The target is an Abi-like protein from Pedobacter nyackensis, or possibly one domain of it. The site spans helices and loops, where histidines, threonines and aliphatic side chains lie among charged residues of both signs.

Target sequence: MCFELLTIGEMSHLYRGLKNNSDKKRIADFFELHPTVFTSWLHTLTYVRNICAHHSRLWNRDLAIEPELLIKPKGNWITTRYENNKRVFYFLCVLRYLLNRANPNNTMQTKIENLFLKYPTIPIKFLGIPSDGNGNLLNWKLEKIWQ

The binder is an antibody Fv with a heavy chain (HC) and a light chain (LC), and it starts as: VH: DVQLQESGPSLVKPSQTLSLTCSVTGDRVASRIWSWIRKFPGNRLEYMGFVYILGETEYNPSLKSRISITRDTSKNQYYLDLNSVTTEDTATYYCANGFLEYWGQGTLVTVSA VL: DIVLTQSPATLSVTPGNSVSLSCRASQSVRKYFHWYQQKSHESPRLLIKYATDRMSGIPSRFSGSGSGTDFTLSINSVETEDFGMYFCQQFDDQPWTFGGGTKLEIK

Backbone model:
Amino acid sequence: MCFELLTIGEMSHLYRGLKNNSDKKRIADFFELHPTVFTSWLHTLTYVRNICAHHSRLWNRDLAIEPELLIKPKGNWITTRYENNKRVFYFLCVLRYLLNRANPNNTMQTKIENLFLKYPTIPIKFLGIPSDGNGNLLNWKLEKIWQ
Amino acid sequence: DVQLQESGPSLVKPSQTLSLTCSVTGDRVASRIWSWIRKFPGNRLEYMGFVYILGETEYNPSLKSRISITRDTSKNQYYLDLNSVTTEDTATYYCANGFLEYWGQGTLVTVSA
Amino acid sequence: DIVLTQSPATLSVTPGNSVSLSCRASQSVRKYFHWYQQKSHESPRLLIKYATDRMSGIPSRFSGSGSGTDFTLSINSVETEDFGMYFCQQFDDQPWTFGGGTKLEIK
Repeated sequence: MCFELLTIGEMSHLYRGLKNNSDKKRIADFFELHPTVFTSWLHTLTYVRNICAHHSRLWNRDLAIEPELLIKPKGNWITTRYENNKRVFYFLCVLRYLLNRANPNNTMQTKIENLFLKYPTIPIKFLGIPSDGNGNLLNWKLEKIWQ
Repeated sequence: DVQLQESGPSLVKPSQTLSLTCSVTGDRVASRIWSWIRKFPGNRLEYMGFVYILGETEYNPSLKSRISITRDTSKNQYYLDLNSVTTEDTATYYCANGFLEYWGQGTLVTVSA
Repeated sequence: DIVLTQSPATLSVTPGNSVSLSCRASQSVRKYFHWYQQKSHESPRLLIKYATDRMSGIPSRFSGSGSGTDFTLSINSVETEDFGMYFCQQFDDQPWTFGGGTKLEIK
């Protein structure tokens, strides 16, 4: 998790240093995002990386900054039931979306599952996964972004 | 729901700095991209710039030497400073969210001697 | 800068009739394009986002079409509350720009 954030942090720094709007548009288009949304998402990744670098807890908390939600991505995304951009699960969806474009063979779903198998006393609901009307967690793995 | 409210002087003298405040309720300034727009007499709208969630800014190049957009997240406010104004800066000024989906009510600023 | 040219500048219509408002961009803005309504003494109100997507609470008589350089806002069966200014806006390329507006007025 934190190693993937370090790589994205380097990309964020390079992207923000670009002066040519055409180059910014081309890079954001590779991810099927508007350049302003992409920049906002990179800022959020930098914020979360800083939390990780200080060994702070991510799960079961509201984040101080939220990824921009204004433009639906063109690629596979999540349904509106999952669009709580204050919780870390939404951030994991942002990261998965970006990784799916950069590395289609990423193992992020497996890594998340293995983490909660390794630490079974930590409920996965603390990521902020939404529940149905009966209090049961939705099956987030059915969302296309995670398949 | 999110509400935005502009405040500041309605009259500014030429060569002074125009300073406006946008007060935000129903959302957190630290969490979003926030914009400033102005409307001149004659119904011409001009996008002025915005501030990103980490405080970086993007400005309309026509204003870049004179404009500053800043934030105070503890007060849940963000600000416009426009330096060295002339009568051509007379306009109604609006704050809005980053993609201009929600606008404030607007405040008319007149620049005259 | 991308120039948005709105036509006509003024459109006079009898309530109940349908109208179309045009906005043409000087280069492709893809679908990063909005339509706004502004009535006297009010703030701009977002009607149609991304060229075609009607905002929640906007009556179904409003619709947007087009992509690239040519965009149309259609109002079927204009009502008296619809009179006012209409602006288009692109946000594909910086600086983001607005059209000059179309005034919709009673005939």

Numbering runs sequentially along each chain, and binder residues carry HC or LC. All structures and binding effects here are computed, not measured. Each mutant is compared with the parent, the best design so far.

In the HC Y52→L/LC F91→M variant, the predicted interaction with the target is greatly weakened. In the parent, HC Y52 in CDR-H2 rests against target T36, T39 and H43, while LC F91 in CDR-L3 lies against target H34 and hydrogen-bonds to it through the backbone. The mutant cannot be placed reliably. Flexible side chains may be poor substitutes for these flat rings, but the two effects cannot be separated.

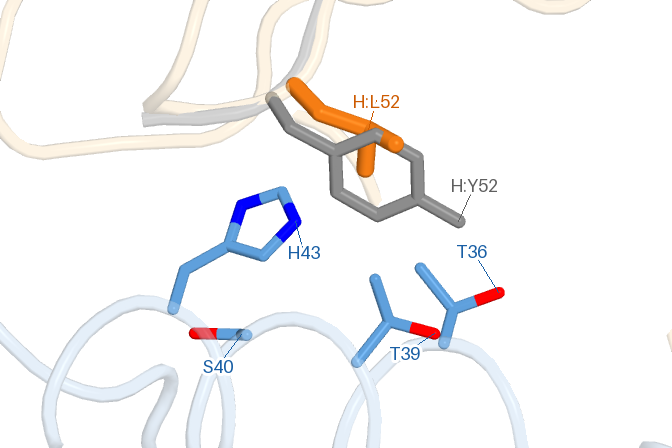
HC Y52→L beside target T36, T39, S40 and H43, with the old side chain gray, the new one orange and target residues blue. Here and below, any dashes link polar atoms that lie close in one sampled model; the discussion ignores those that don't recur across predictions.

According to the prediction, HC Y52→T makes the binder worse at holding the target. Again no dependable arrangement emerges, but this time the tyrosine is changed alone. Threonine keeps a hydroxyl yet is probably too short to span target T36, T39 and H43 along their helix.

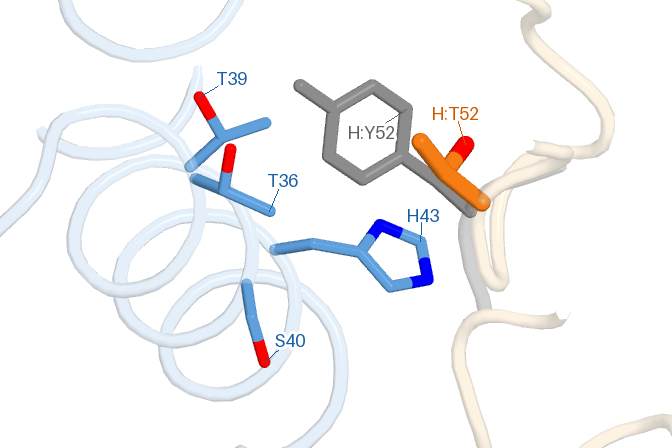
HC Y52→T with target T36, T39, S40 and H43.

From what the model says, HC I33→N likely has little effect on binding. This CDR-H1 isoleucine only grazes target T36, S40 and E68, whereas asparagine hydrogen-bonds to E68. Other polar contacts appear, while contacts with target L70 vanish. Gains and losses may cancel, and the parent stays.

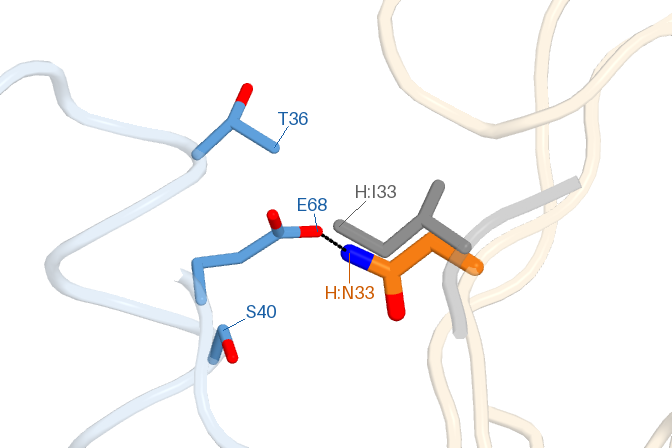
HC I33→N with target T36, S40 and E68.

Against the target, HC I33→D/LC Y32→F is predicted to make for a far worse binder, with no trustworthy pose. Aspartate would put a negative charge near target E68, where neutral asparagine is tolerated, so repulsion is plausible. However, LC Y32 in CDR-L1, which contacts target H34 and I71, also loses its hydroxyl, and either change could be responsible.

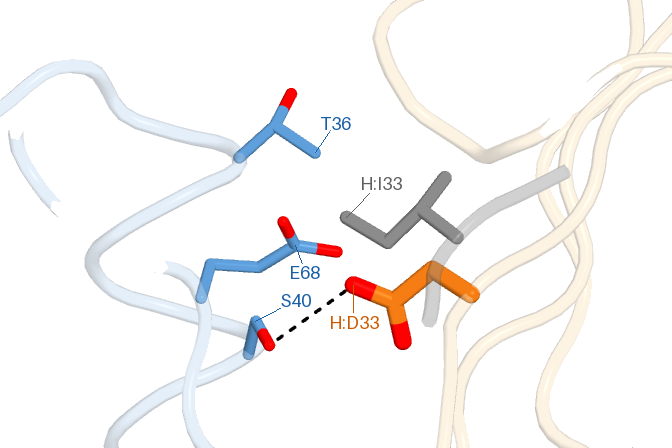
HC I33→D with target T36, S40 and E68.

Our model suggests that HC R32→Y/HC L54→G hinders recognition of the target. The mutant's placement is uncertain, so we reason from the parent. Tyrosine cannot keep the salt bridge from HC R32 in CDR-H1 to target E66, and glycine removes the CDR-H2 side chain that covers target H43 and T46. Either loss may matter.

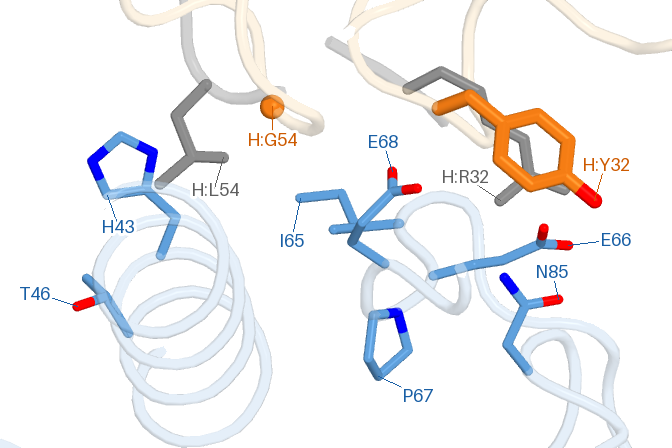
HC R32→Y/HC L54→G with target residues including H43, T46 and E66.

The LC K31→D substitution enhances predicted affinity for the target. This CDR-L1 lysine has no lasting target contact, but aspartate forms salt bridges with target K72 and K74. The charge reversal probably suits this basic stretch. Elsewhere, LC Y50 engages target K72 and HC R28 pairs with target E66, while contacts with target L70 are lost. This mutant becomes the parent.

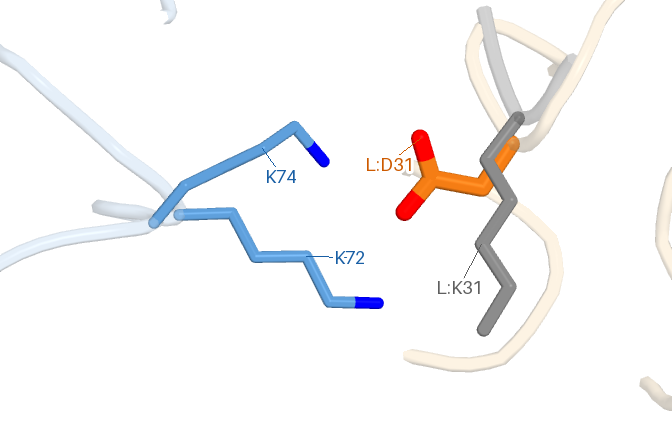
LC K31→D with target K72 and K74.

In the LC Y32→R/LC D93→E variant, the modelled interaction is weakened. Arginine keeps the tyrosine's contact with target H34 and adds a hydrogen bond to the backbone of target L33. In CDR-L3, the longer glutamate turns a glancing contact with target K25 into a salt bridge. LC Y50 loses its backbone hydrogen bond to target K72, but the contacts do not clearly explain the decline.

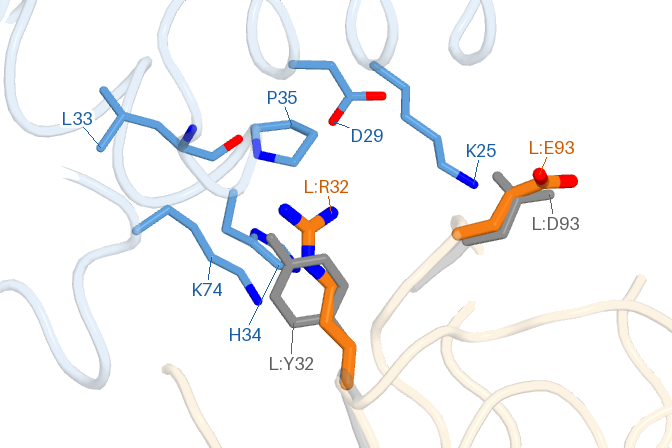
LC Y32→R/LC D93→E with target residues including K25, L33 and H34.

According to the prediction, HC R28→S leaves the binder about as good at holding the target. This CDR-H1 arginine hydrogen-bonds to the backbone of target L63 and A64 and pairs with target E66, and serine keeps none of that. Such polar contacts may barely repay the cost of displacing water and immobilizing a long side chain. The parent is retained.

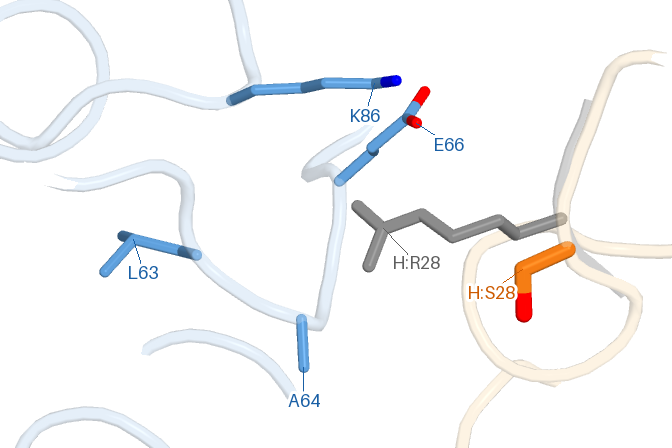
HC R28→S with target L63, A64, E66 and K86.

From what the model says, HC S31→W likely diminishes binding. Tryptophan preserves this CDR-H1 position's hydrogen bond to the target A64 backbone and its contact with target E66, and also reaches target K86. HC R28 loses its salt bridge, but that arginine appears dispensable. The bulky ring may instead fit poorly against the target loop.

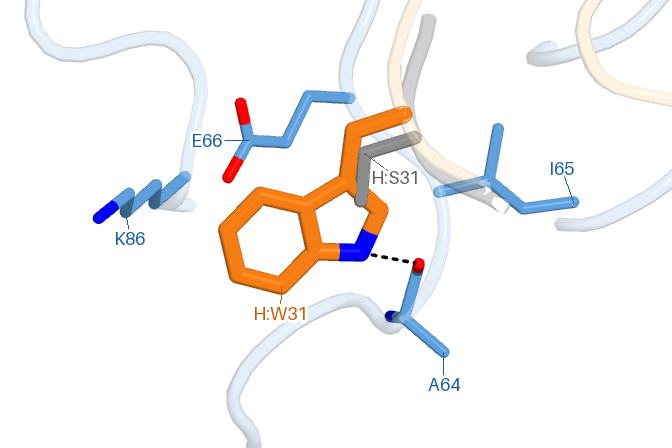
HC S31→W with target A64, I65, E66 and K86.

Against the target, HC I53→L is expected to make for an essentially unchanged binder. Both isomers sit against target H43 and I65 from CDR-H2, and leucine also touches target S40. The position seems to tolerate a different aliphatic shape, but the substitution is not carried forward.

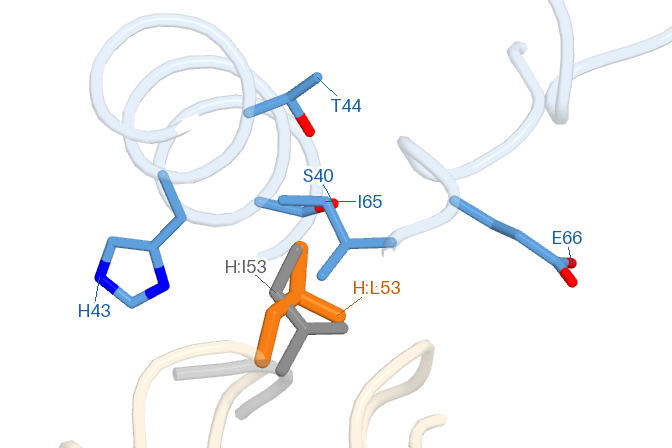
HC I53→L with target residues including S40, H43 and I65.

Our model suggests that HC A30→I/LC Y32→M hinders recognition of the target. HC position 30 in CDR-H1 only brushes target A64 and I65 with either side chain, and methionine still meets target H34. HC R28 again loses its salt bridge. These contacts explain little, though methionine may match histidine less well than an aromatic ring does.

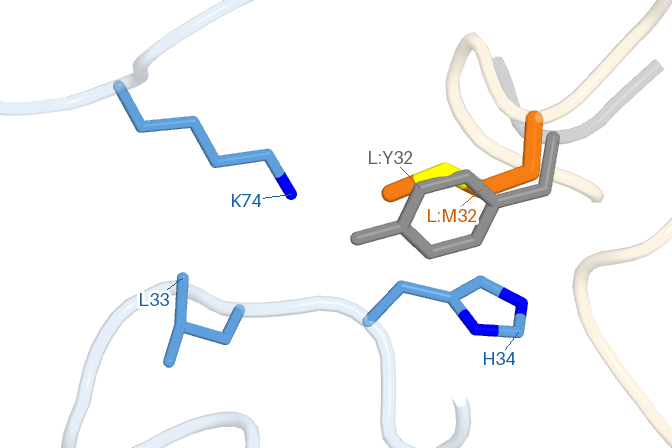
LC Y32→M with target L33, H34 and K74.

The HC Y52→L/LC Y32→A double substitution reduces computed affinity for the target. Leucine retains target T39 and H43 but loses T36, and alanine no longer reaches target H34. The salt bridge from LC D31 to target K72 also goes. Reduced surface coverage is a likely cause, although neither substitution is isolated.

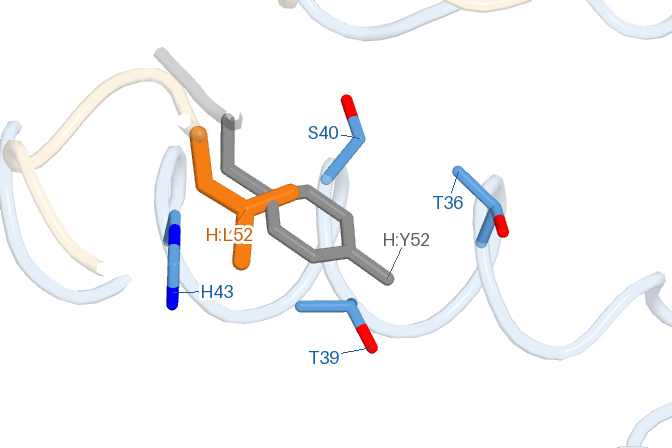
HC Y52→L with target T36, T39, S40 and H43.

In the HC R32→K/LC Y50→I variant, the predicted interaction is strengthened. Lysine preserves the salt bridge to target E66 and also lies against that residue. In CDR-L2, isoleucine gives up the tyrosine's contacts with target K72 but stays on target I71, which HC F99 and LC Y32 now touch too. Closer nonpolar packing may outweigh the salt bridges lost by HC R28 and LC D53. Neither substitution can take sole credit, and both enter the parent.

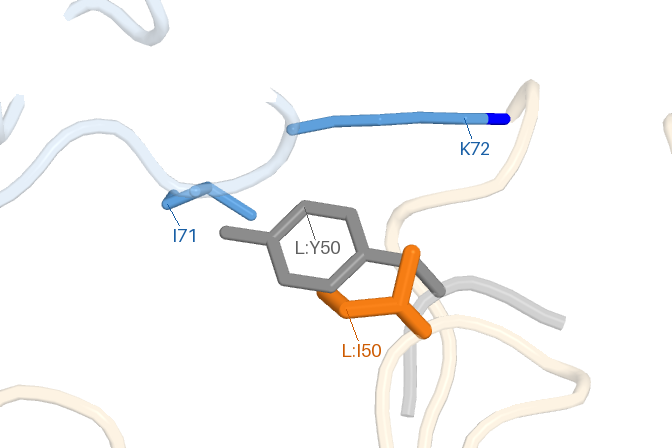
LC Y50→I with target I71 and K72.

According to the prediction, LC D92→R makes the binder worse at holding the target. A CDR-L3 salt bridge to target K25 gives way to neighboring positive charges, the probable cause. LC D93 picks up the pairing with target K25, apparently without making up the loss.

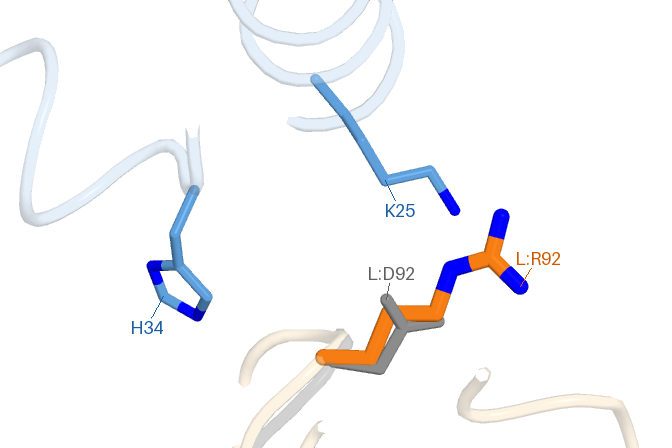
LC D92→R with target K25 and H34.

From what the model says, LC R54→S likely has no appreciable effect on binding. Neither side chain at this CDR-L2 position holds a persistent target contact, and the parent stays as it is.

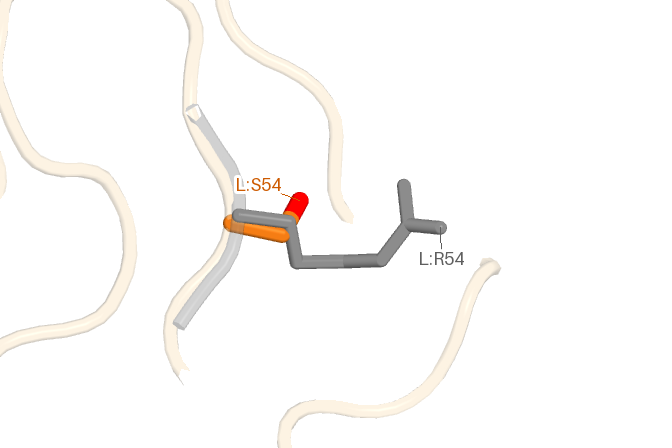
LC R54→S, with no target residue close enough to draw.

Against the target, HC F50→L/HC I53→V is predicted to make for a better binder. Both substitutions shrink CDR-H2 side chains. Leucine loses the phenylalanine's contact with target T36, while valine keeps target H43 and I65. The contacts do not explain the gain, though less bulk might let neighboring residues settle more comfortably. Both substitutions are kept.

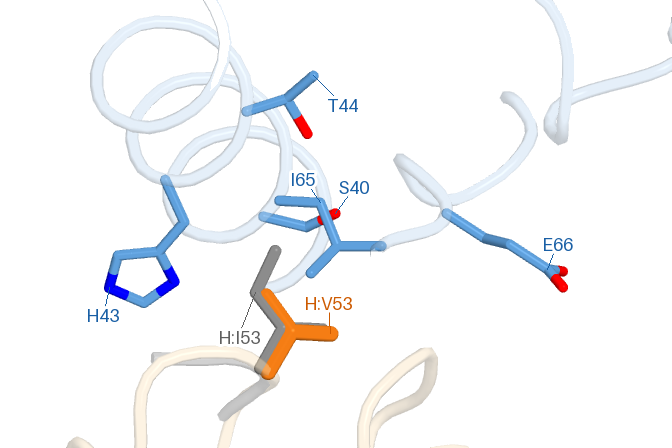
HC I53→V with target residues including S40, H43 and I65.

The best design overall is therefore HC R32→K/HC F50→L/HC I53→V/LC K31→D/LC Y50→I. It is predicted to bind far better than the start, and its interface is modelled with confidence.

Final sequence: VH: DVQLQESGPSLVKPSQTLSLTCSVTGDRVASKIWSWIRKFPGNRLEYMGLVYVLGETEYNPSLKSRISITRDTSKNQYYLDLNSVTTEDTATYYCANGFLEYWGQGTLVTVSA VL: DIVLTQSPATLSVTPGNSVSLSCRASQSVRDYFHWYQQKSHESPRLLIKIATDRMSGIPSRFSGSGSGTDFTLSINSVETEDFGMYFCQQFDDQPWTFGGGTKLEIK

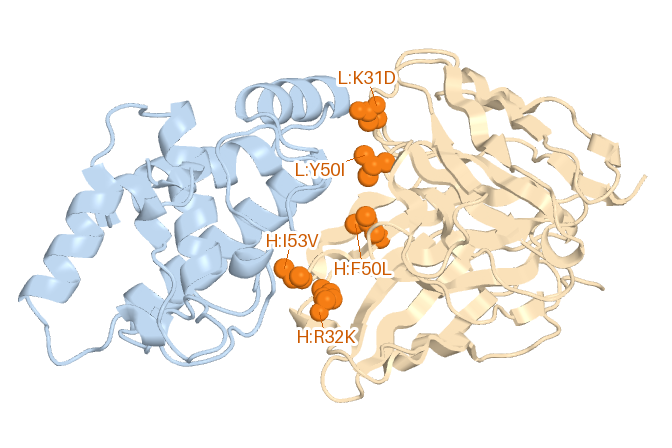
The final complex, with the target pale blue, the binder pale orange and side chains that differ from the start as orange spheres.

For this target, the predictions favor aromatic and aliphatic packing flanked by complementary charges. The rings are HC Y52 across target T36, T39 and H43, and LC Y32 and LC F91 at target H34. HC F99, never varied, reaches target H34, T36, V37, E68 and I71. The aliphatic contacts come from HC V53 and HC L54 around target H43 and from LC I50 at target I71, with leucine at HC position 50 accompanying the valine. For charge, the predictions favor a basic residue at HC position 32 facing target E66, and aspartates at LC positions 31 and 92 facing target K72 and K25, respectively.

They disfavor shrinking HC Y52, placing tryptophan at HC position 31 and reversing the charge of LC D92. Replacing LC Y32 or putting an acid at HC position 33 also looks risky, although that evidence comes only from double mutants. An added hydrogen bond or salt bridge does not by itself ensure better predicted binding.